Mutations in a nanobody designed against a SnoaL-like protein

The target was a SnoaL-like protein from Pseudonocardiaceae, possibly a single domain of it.

Target sequence: MVLDATTRTELLDLYGRYAQAIDANDGDRWIECWLPEATFVPGVGAATAGRPIVGHAQLRSFAERRPDDYPRARILTTNHTFEQASDHIAGRCYGLVVDVGGDRPELAAHVVYHDEIVRYEGRWCFRARRPEADVEHRRRS

Starting nanobody, numbered sequentially along the chain: DVQLQESGGGLVQAGGSLRLSCAASGSISDFLVVGWWRQAPGKEREFVARIVGGFFTVLADSVKGRFTISIDSAENTLALQMNRLKPEDTAVYYCFAYFFDDYWGQGTQVTVSS

This is the structural model for those sequences.
């Protein structure tokens, strides 16, 4: 089902606020993008980090550690599609992780996100985000 | 409850190579960060290499171009390939994993002779 333009615009704004907040190490603004009990599986592909991060406390700890773990990473998302499911909006997008720590930006990873988004206290929030397996480089070995 | 066990340490001449492995009691893929730290006699433990989120690799400047870190999902191990070893690389090497708590292995000795 195709969502109306206003809803699609609001969802794209959520994705933008998410990316800018986490990349700026703004944990407070990043947490606002998530339901209190949301689940997040970070990483790329199905074979990476399989254990979900659950809830605002763990999400905040993840954001606080990110400058140490991902010292100059940027997340860009594109190719967003949204479909109404029974109790959430299903989002799918391509993510690029860019390392900007050197003399020029370099691609560090490609990920496909599958997102569950719900209305919460007058705003759109992620209920869940998880990566999809991509074309794995290990298939050739 | 998470247990990490290093192997592959030993004595090697300068210019040589060693491959360290770290086995985990749980799935290596369950951790947000996995990596290697080292501690030389009389010095603080220092960062060597890590993989974040299963894909984002960071190496200390002192080992870039010489060391490679990888995950072997089939063997459920974290590996550190160390090439062109120098006497300055002599240290106890510790496997490290993180998922909201820190987990450390017992360490394996690497000694690089002149």
């Amino acid at each position: 089902m195709v969502l109306d333009a206003t809803t699609r615009t609001e969802l794209l704004d959520l994705y933008g606020r998410y990316a800018q907040a986490i990349d700026a190490n703004d944990g407070d603004r990043w947490i606002e993008c998530w339901l209190p009990e949301a689940t997040f599986v970070p990483g790329v592909g199905a074979a990476t980090a399989g254990r979900p991060i659950v809830g605002h406390a763990q999400l905040r700890s993840f954001a606080e550690r990110r400058p140490d773990d991902y010292p100059r990473a940027r997340i860009l998302t594109t190719n967003h599609t949204f479909e109404q499911a029974s109790d959430h909006i299903a989002g799918r997008c391509y993510g690029l992780v860019v390392d900007v720590g050197g003399d020029r930006p370099e691609l560090a990873a490609h990920v496909v996100y599958h997102d569950e988004i719900v209305r919460y206290e007058g705003r759109w929030c992620f209920r869940a985000r998880r990566p999809e397996a991509d074309v794995e480089h290990r298939r050739r070995s | 409850d998470v247990q990490l066990q290093e192997s592959g340490g030993g004595l090697v001449q300068a210019g040589g190579s060693l491959r360290l492995s770290c086995a985990a009691s749980g799935s290596i893929s369950d951790f947000l960060v996995v990596g290697w730290w080292r501690q030389a006699p009389g010095k603080e433990r220092e960062f060597v290499a890590r993989i974040v989120g299963g894909f984002f690799t960071v190496l200390a400047d002192s080992v870039k171009g010489r060391f490679t870190i990888s995950i072997d999902s089939a063997e459920n191990t974290l590996a550190l390939q160390m090439n062109r070893l120098k006497p300055e690389d002599t240290a106890v090497y510790y496997c490290f994993a993180y998922f909201f708590d820190d987990y450390w292995g017992q360490g394996t000795q690497v000694t690089v002779s002149s």

All structures and binding effects are model predictions, and experiments might show otherwise.

The first candidate, F100R in the nanobody's CDR3, gave a predicted loss in binding. The phenylalanine had rested against target I53, Q58 and S61, whereas the arginine variant could not be placed reliably. A flexible, charged side chain probably replaced the flat nonpolar ring poorly.

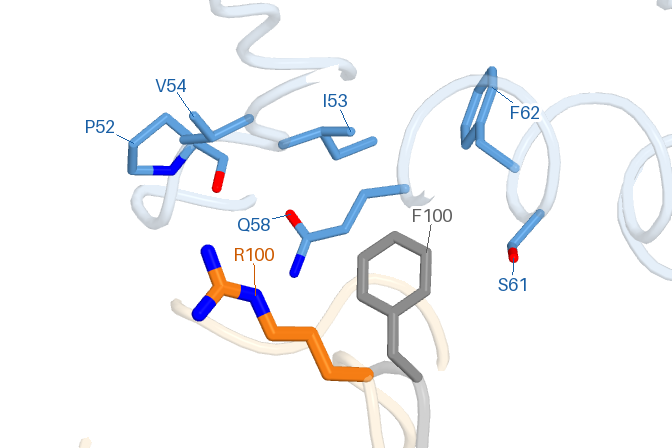
F100R overlaid on the earlier pose near target I53, Q58 and S61, with the old side chain gray, the new one orange and target residues blue. These views use one predicted model apiece and draw its polar contacts as dashes; some don't hold up in repeat predictions, and the text doesn't count them.

V33S, in CDR1, was predicted to boost binding. The valine had touched target D69, while the serine kept no steady contact. Elsewhere, nanobody F55 gained target A108, and nanobody F56 and V58 reached target P71. Removing a nonpolar branch beside a carboxylate may have let CDR2 settle closer. This candidate became the parent sequence.

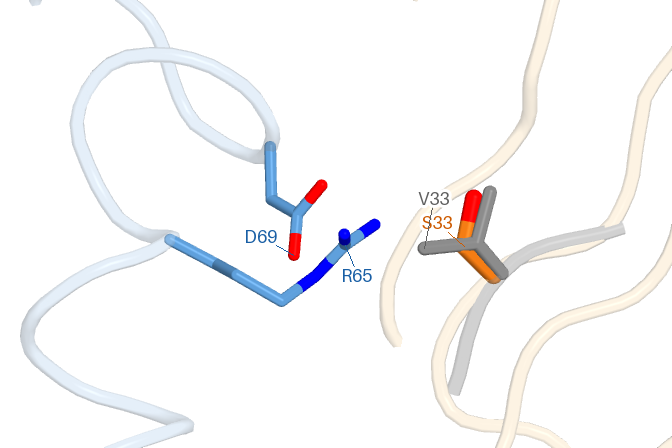
V33S with target R65 and D69.

R50P, in CDR2, produced a large predicted loss. The arginine had formed a hydrogen bond with the backbone of target D68, and no dependable pose emerged without it. Proline cannot donate that bond and may also have distorted the nanobody's strand.

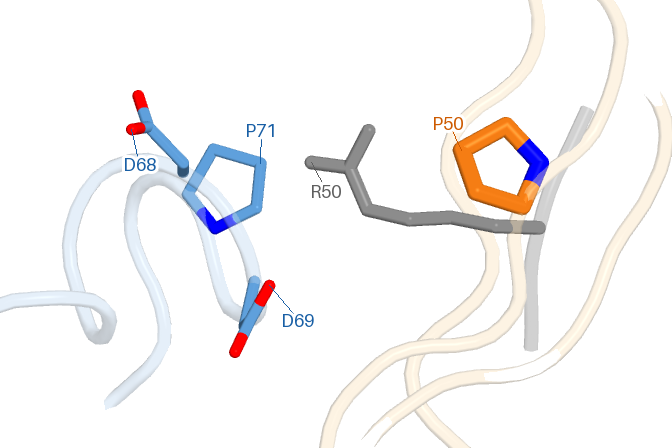
R50P overlaid on the earlier pose near target D68, D69 and P71.

The candidate F55L+F99H was predicted to bind far worse. In the parent sequence, F55 of CDR2 lay among target V44, Y70, V97, A108 and A109, and F99 of CDR3 lay against target R51. Leucine might underfill that hydrophobic pocket, and histidine offers arginine a smaller, more polar ring, but the pose was uncertain and the effects could not be separated.

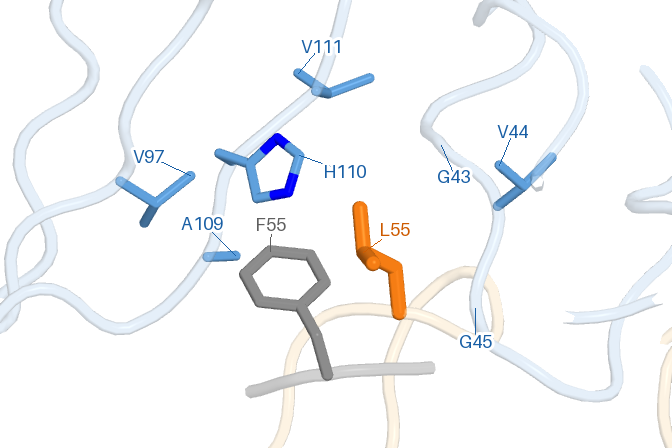
F55L with target V44, V97 and A109.

V52I+Y98I was also predicted to diminish binding sharply. Nanobody V52, in CDR2, had contacted target D69 and Y70, and nanobody Y98, in CDR3, had leaned on target R65. The variant's placement was unreliable. Crowding at position 52, removal of the ring beside the arginine, or both could have been responsible.

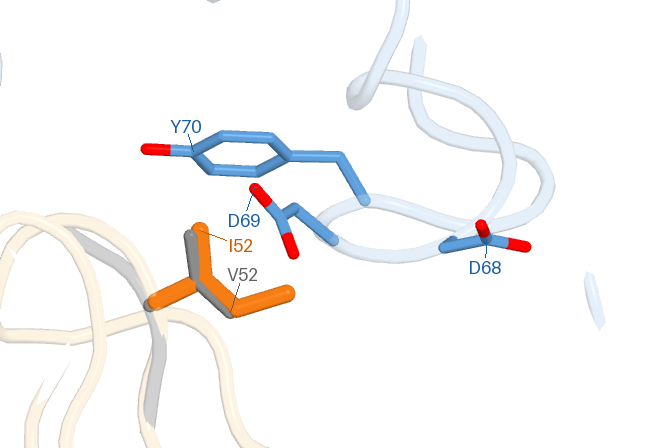
V52I overlaid on the earlier pose near target D68, D69 and Y70.

For G53H+Y98E, the result was a predicted loss. The CDR2 glycine had only grazed target G43, V44 and Y70, perhaps leaving little room for histidine. Glutamate could in principle pair with target R65, but it removed the tyrosine's broad contact surface. No trustworthy pose showed which mutation mattered.

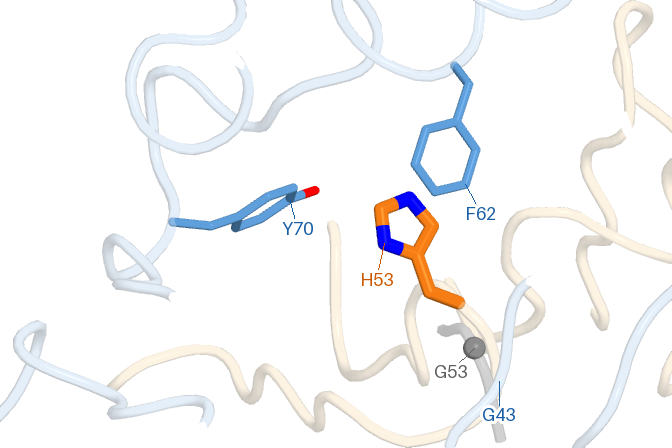
G53H with target G43, F62 and Y70.

Combining R50A+F56W led to a large predicted loss and an unresolved binding mode. Alanine removed the side chain that had bonded to the backbone of target D68. Tryptophan enlarged a CDR2 ring already bordered by target Y70, P71, A73, D99 and A108. Either change might have been enough.

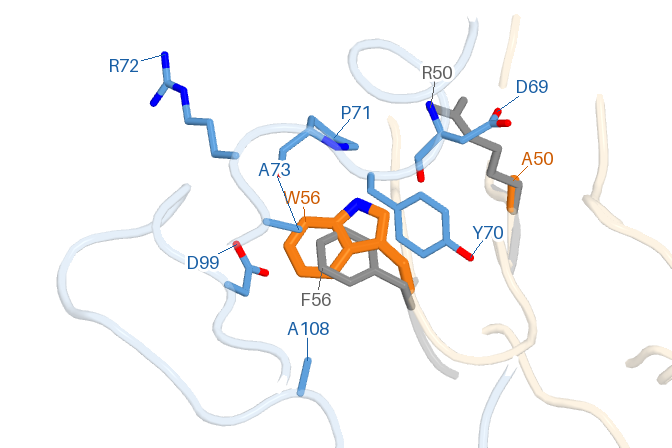
R50A+F56W overlaid on the earlier pose near target D69, Y70, P71, A73, D99 and A108.

With L32F in CDR1, the nanobody was predicted to bind much worse. The leucine had fitted against target P42, I53 and F62. Phenylalanine is also hydrophobic, so its greater size and rigidity were the likelier problem, although the variant had no reliable pose to confirm this.

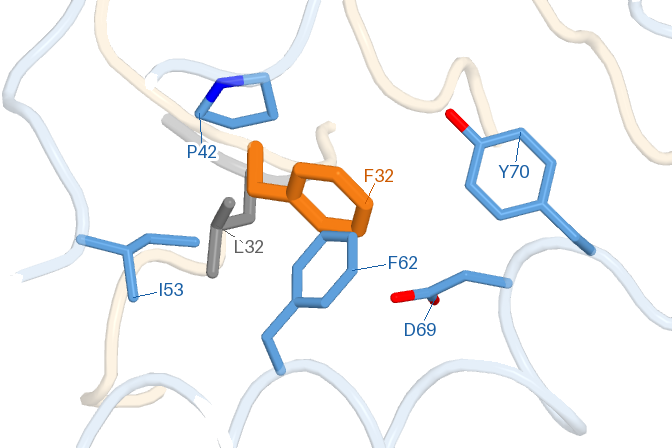
L32F with target P42, I53 and F62.

Y98F was predicted to diminish binding greatly and left the pose uncertain. It preserved the ring that had met target R65 and removed only the hydroxyl. That group therefore appeared important, but the parent sequence showed no hydrogen bond from it to the target, and the contacts did not explain the size of the effect.

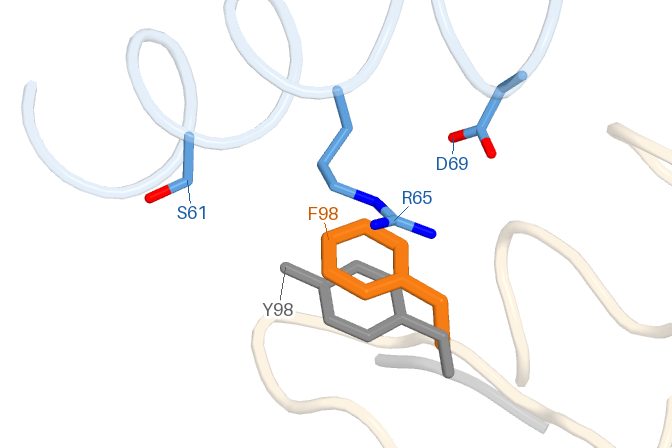
Y98F with target S61, R65 and D69.

D30Q, in CDR1, left predicted binding about unchanged. The aspartate had lain against target R51, which the glutamine only brushed. Neither the close contact nor the negative charge seemed essential, and the parent sequence was retained.

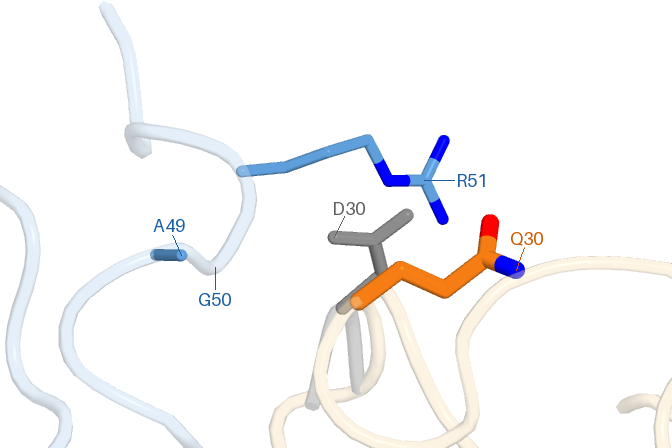
D30Q with target A49, G50 and R51.

A predicted loss followed F55V. The phenylalanine had spanned the pocket lined by target V44, Y70, V97, A108 and A109, and the valine variant could not be positioned with confidence. The short, branched side chain probably left much of this space empty.

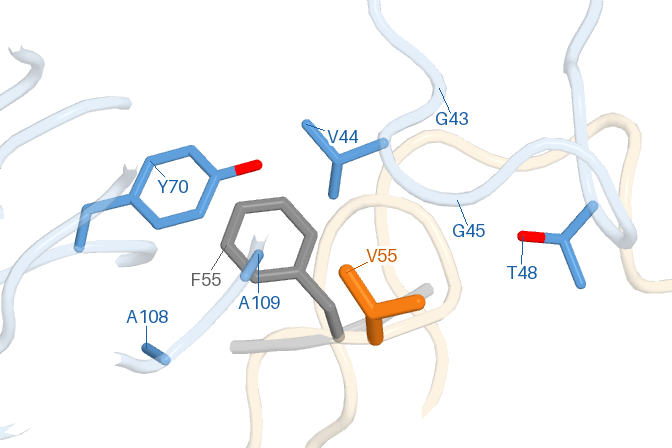
F55V with target V44, Y70, A108 and A109.

The candidate F55Y+F56Y yielded a predicted gain. Nanobody Y55 kept the same pocket contacts. Nanobody Y56 still touched target Y70, P71, A73 and D99, and it added hydrogen bonds to target D99 and to the backbone of target R72 and A73. It lost target A108, and nanobody L32 lost target F62. The new hydroxyl at position 56 plausibly outweighed these losses by satisfying nearby polar groups, though this candidate alone could not apportion credit. Both mutations entered the parent sequence.

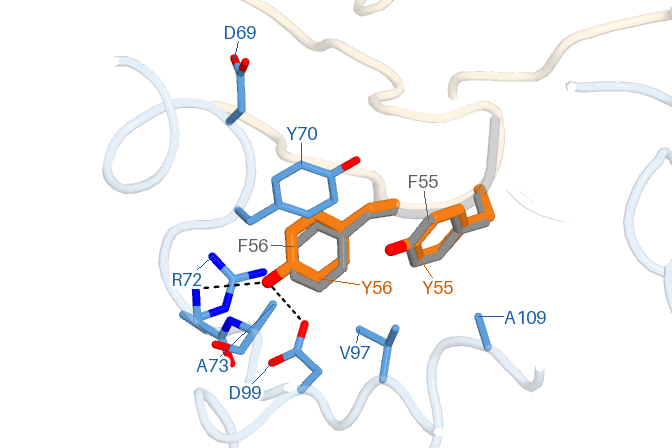
F55Y+F56Y with target Y70, R72, A73, V97, D99 and A109.

Y55W was predicted to bind worse. Tryptophan contacted the same target residues as tyrosine, and nanobody L32 regained target F62, but the hydrogen bond between nanobody Y56 and target D99 disappeared. The larger ring may have shifted its neighbor out of position.

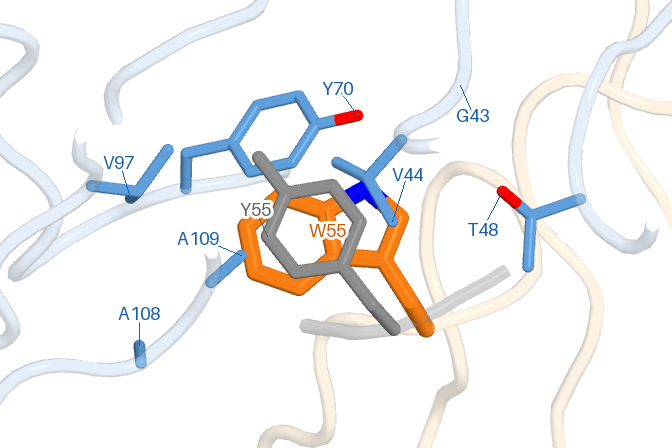
Y55W with target V44, Y70, V97, A108 and A109.

S33Y caused a large predicted loss. The serine had made only marginal contact with target R65, and the tyrosine variant had no well-defined pose. Together with the earlier result for valine, this suggested that the space near target R65 and D69 suited a small side chain.

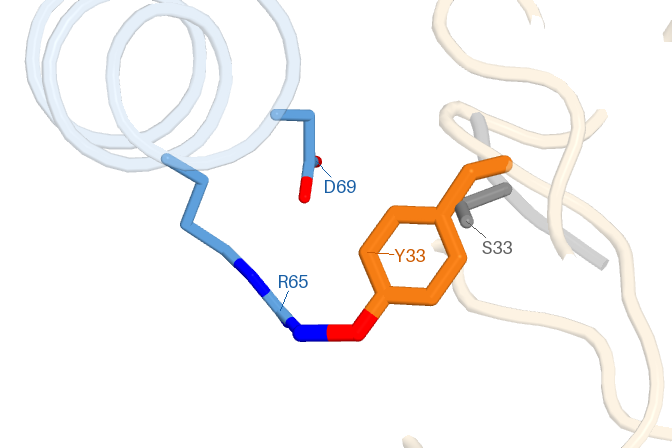
S33Y with target R65 and D69.

V52A was predicted to boost binding substantially. Alanine maintained the valine's contacts with target D69 and Y70. Nanobody L32 recovered target F62, and nanobody R50 came against target D69, although it also approached the like-charged target R65. Trimming the side chain probably allowed the surrounding surfaces to fit more closely. The mutation was carried into the parent sequence.

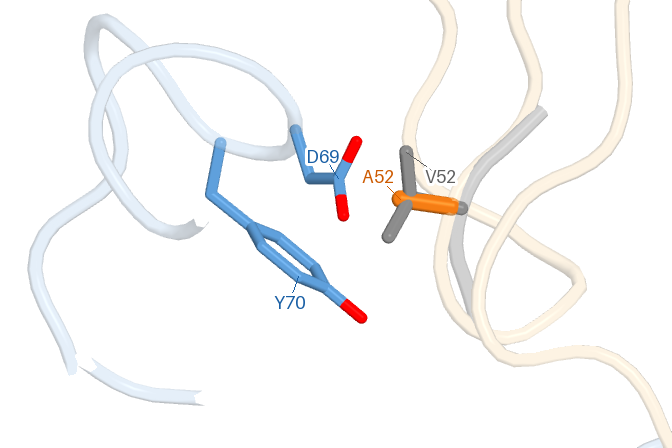
V52A with target D69 and Y70.

A52D+Y98K was predicted to bind far worse, with no credible pose. It put a negative charge where alanine had touched target D69 and Y70, and a positive charge where tyrosine had met target R65. Repulsion was plausible at both sites, but neither mutation was tested alone.

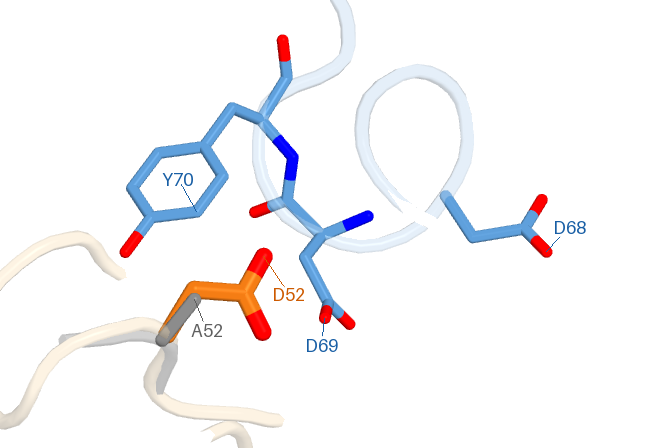
A52D overlaid on the earlier pose near target D68, D69 and Y70.

The reversion Y55F made little difference to predicted binding. Both rings contacted target V44, Y70, V97 and A109. The hydroxyl at position 55 thus seemed dispensable in this background, pointing to F56Y as the likelier source of the earlier paired gain. The parent sequence kept Y55.

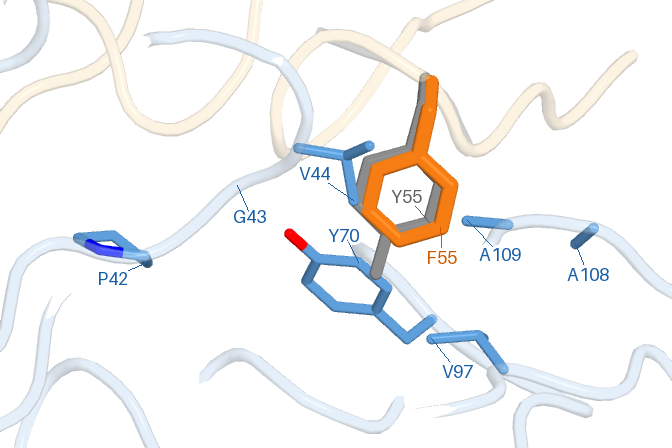
Y55F with target V44, Y70, V97 and A109.

The best design overall carried V33S+V52A+F55Y+F56Y. It was predicted to bind far better than the starting nanobody, and its interface was modelled with confidence.

Final sequence: DVQLQESGGGLVQAGGSLRLSCAASGSISDFLSVGWWRQAPGKEREFVARIAGGYYTVLADSVKGRFTISIDSAENTLALQMNRLKPEDTAVYYCFAYFFDDYWGQGTQVTVSS

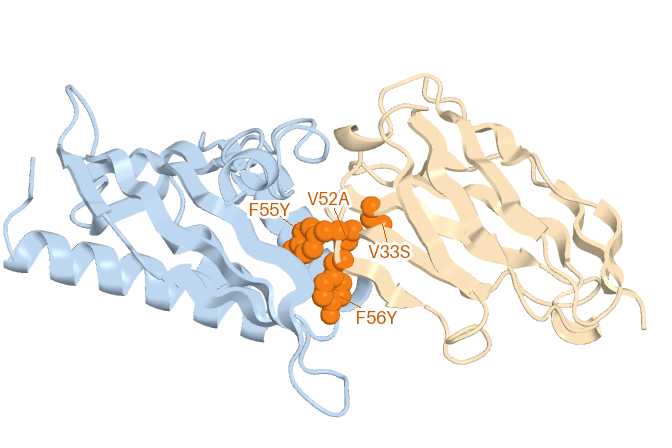
The final complex, with the target pale blue, the nanobody pale orange and side chains that differ from the start as orange spheres.

The predictions favored an interface built around aromatic residues in CDR2. Nanobody position 55 suited phenylalanine or tyrosine in the pocket formed by target V44, Y70, V97 and A109, with valine apparently too small and tryptophan too large. Position 56 favored tyrosine, which formed hydrogen bonds with target D99 and the backbone of target R72 and A73.

Small residues were preferred near target D69 and Y70. In the final model, nanobody S33 was hydrogen-bonded to target D69, nanobody A52 touched both residues, and the backbone of nanobody G53 bonded to target Y70. Nanobody R50 formed a salt bridge with target D69 and kept its bond to the backbone of target D68.

The predictions also favored retaining nanobody L32 against target I53 and F62, nanobody Y98 against target R65, and nanobody F100 against target I53, Q58 and S61. Nanobody F99, beside target R51, was changed only in a pair, so its needs were less certain, while position 30 tolerated glutamine. The changes to avoid, as modelled, were added bulk at nanobody positions 32, 33 and 52, replacement of R50 or Y98, and a positive charge at position 100.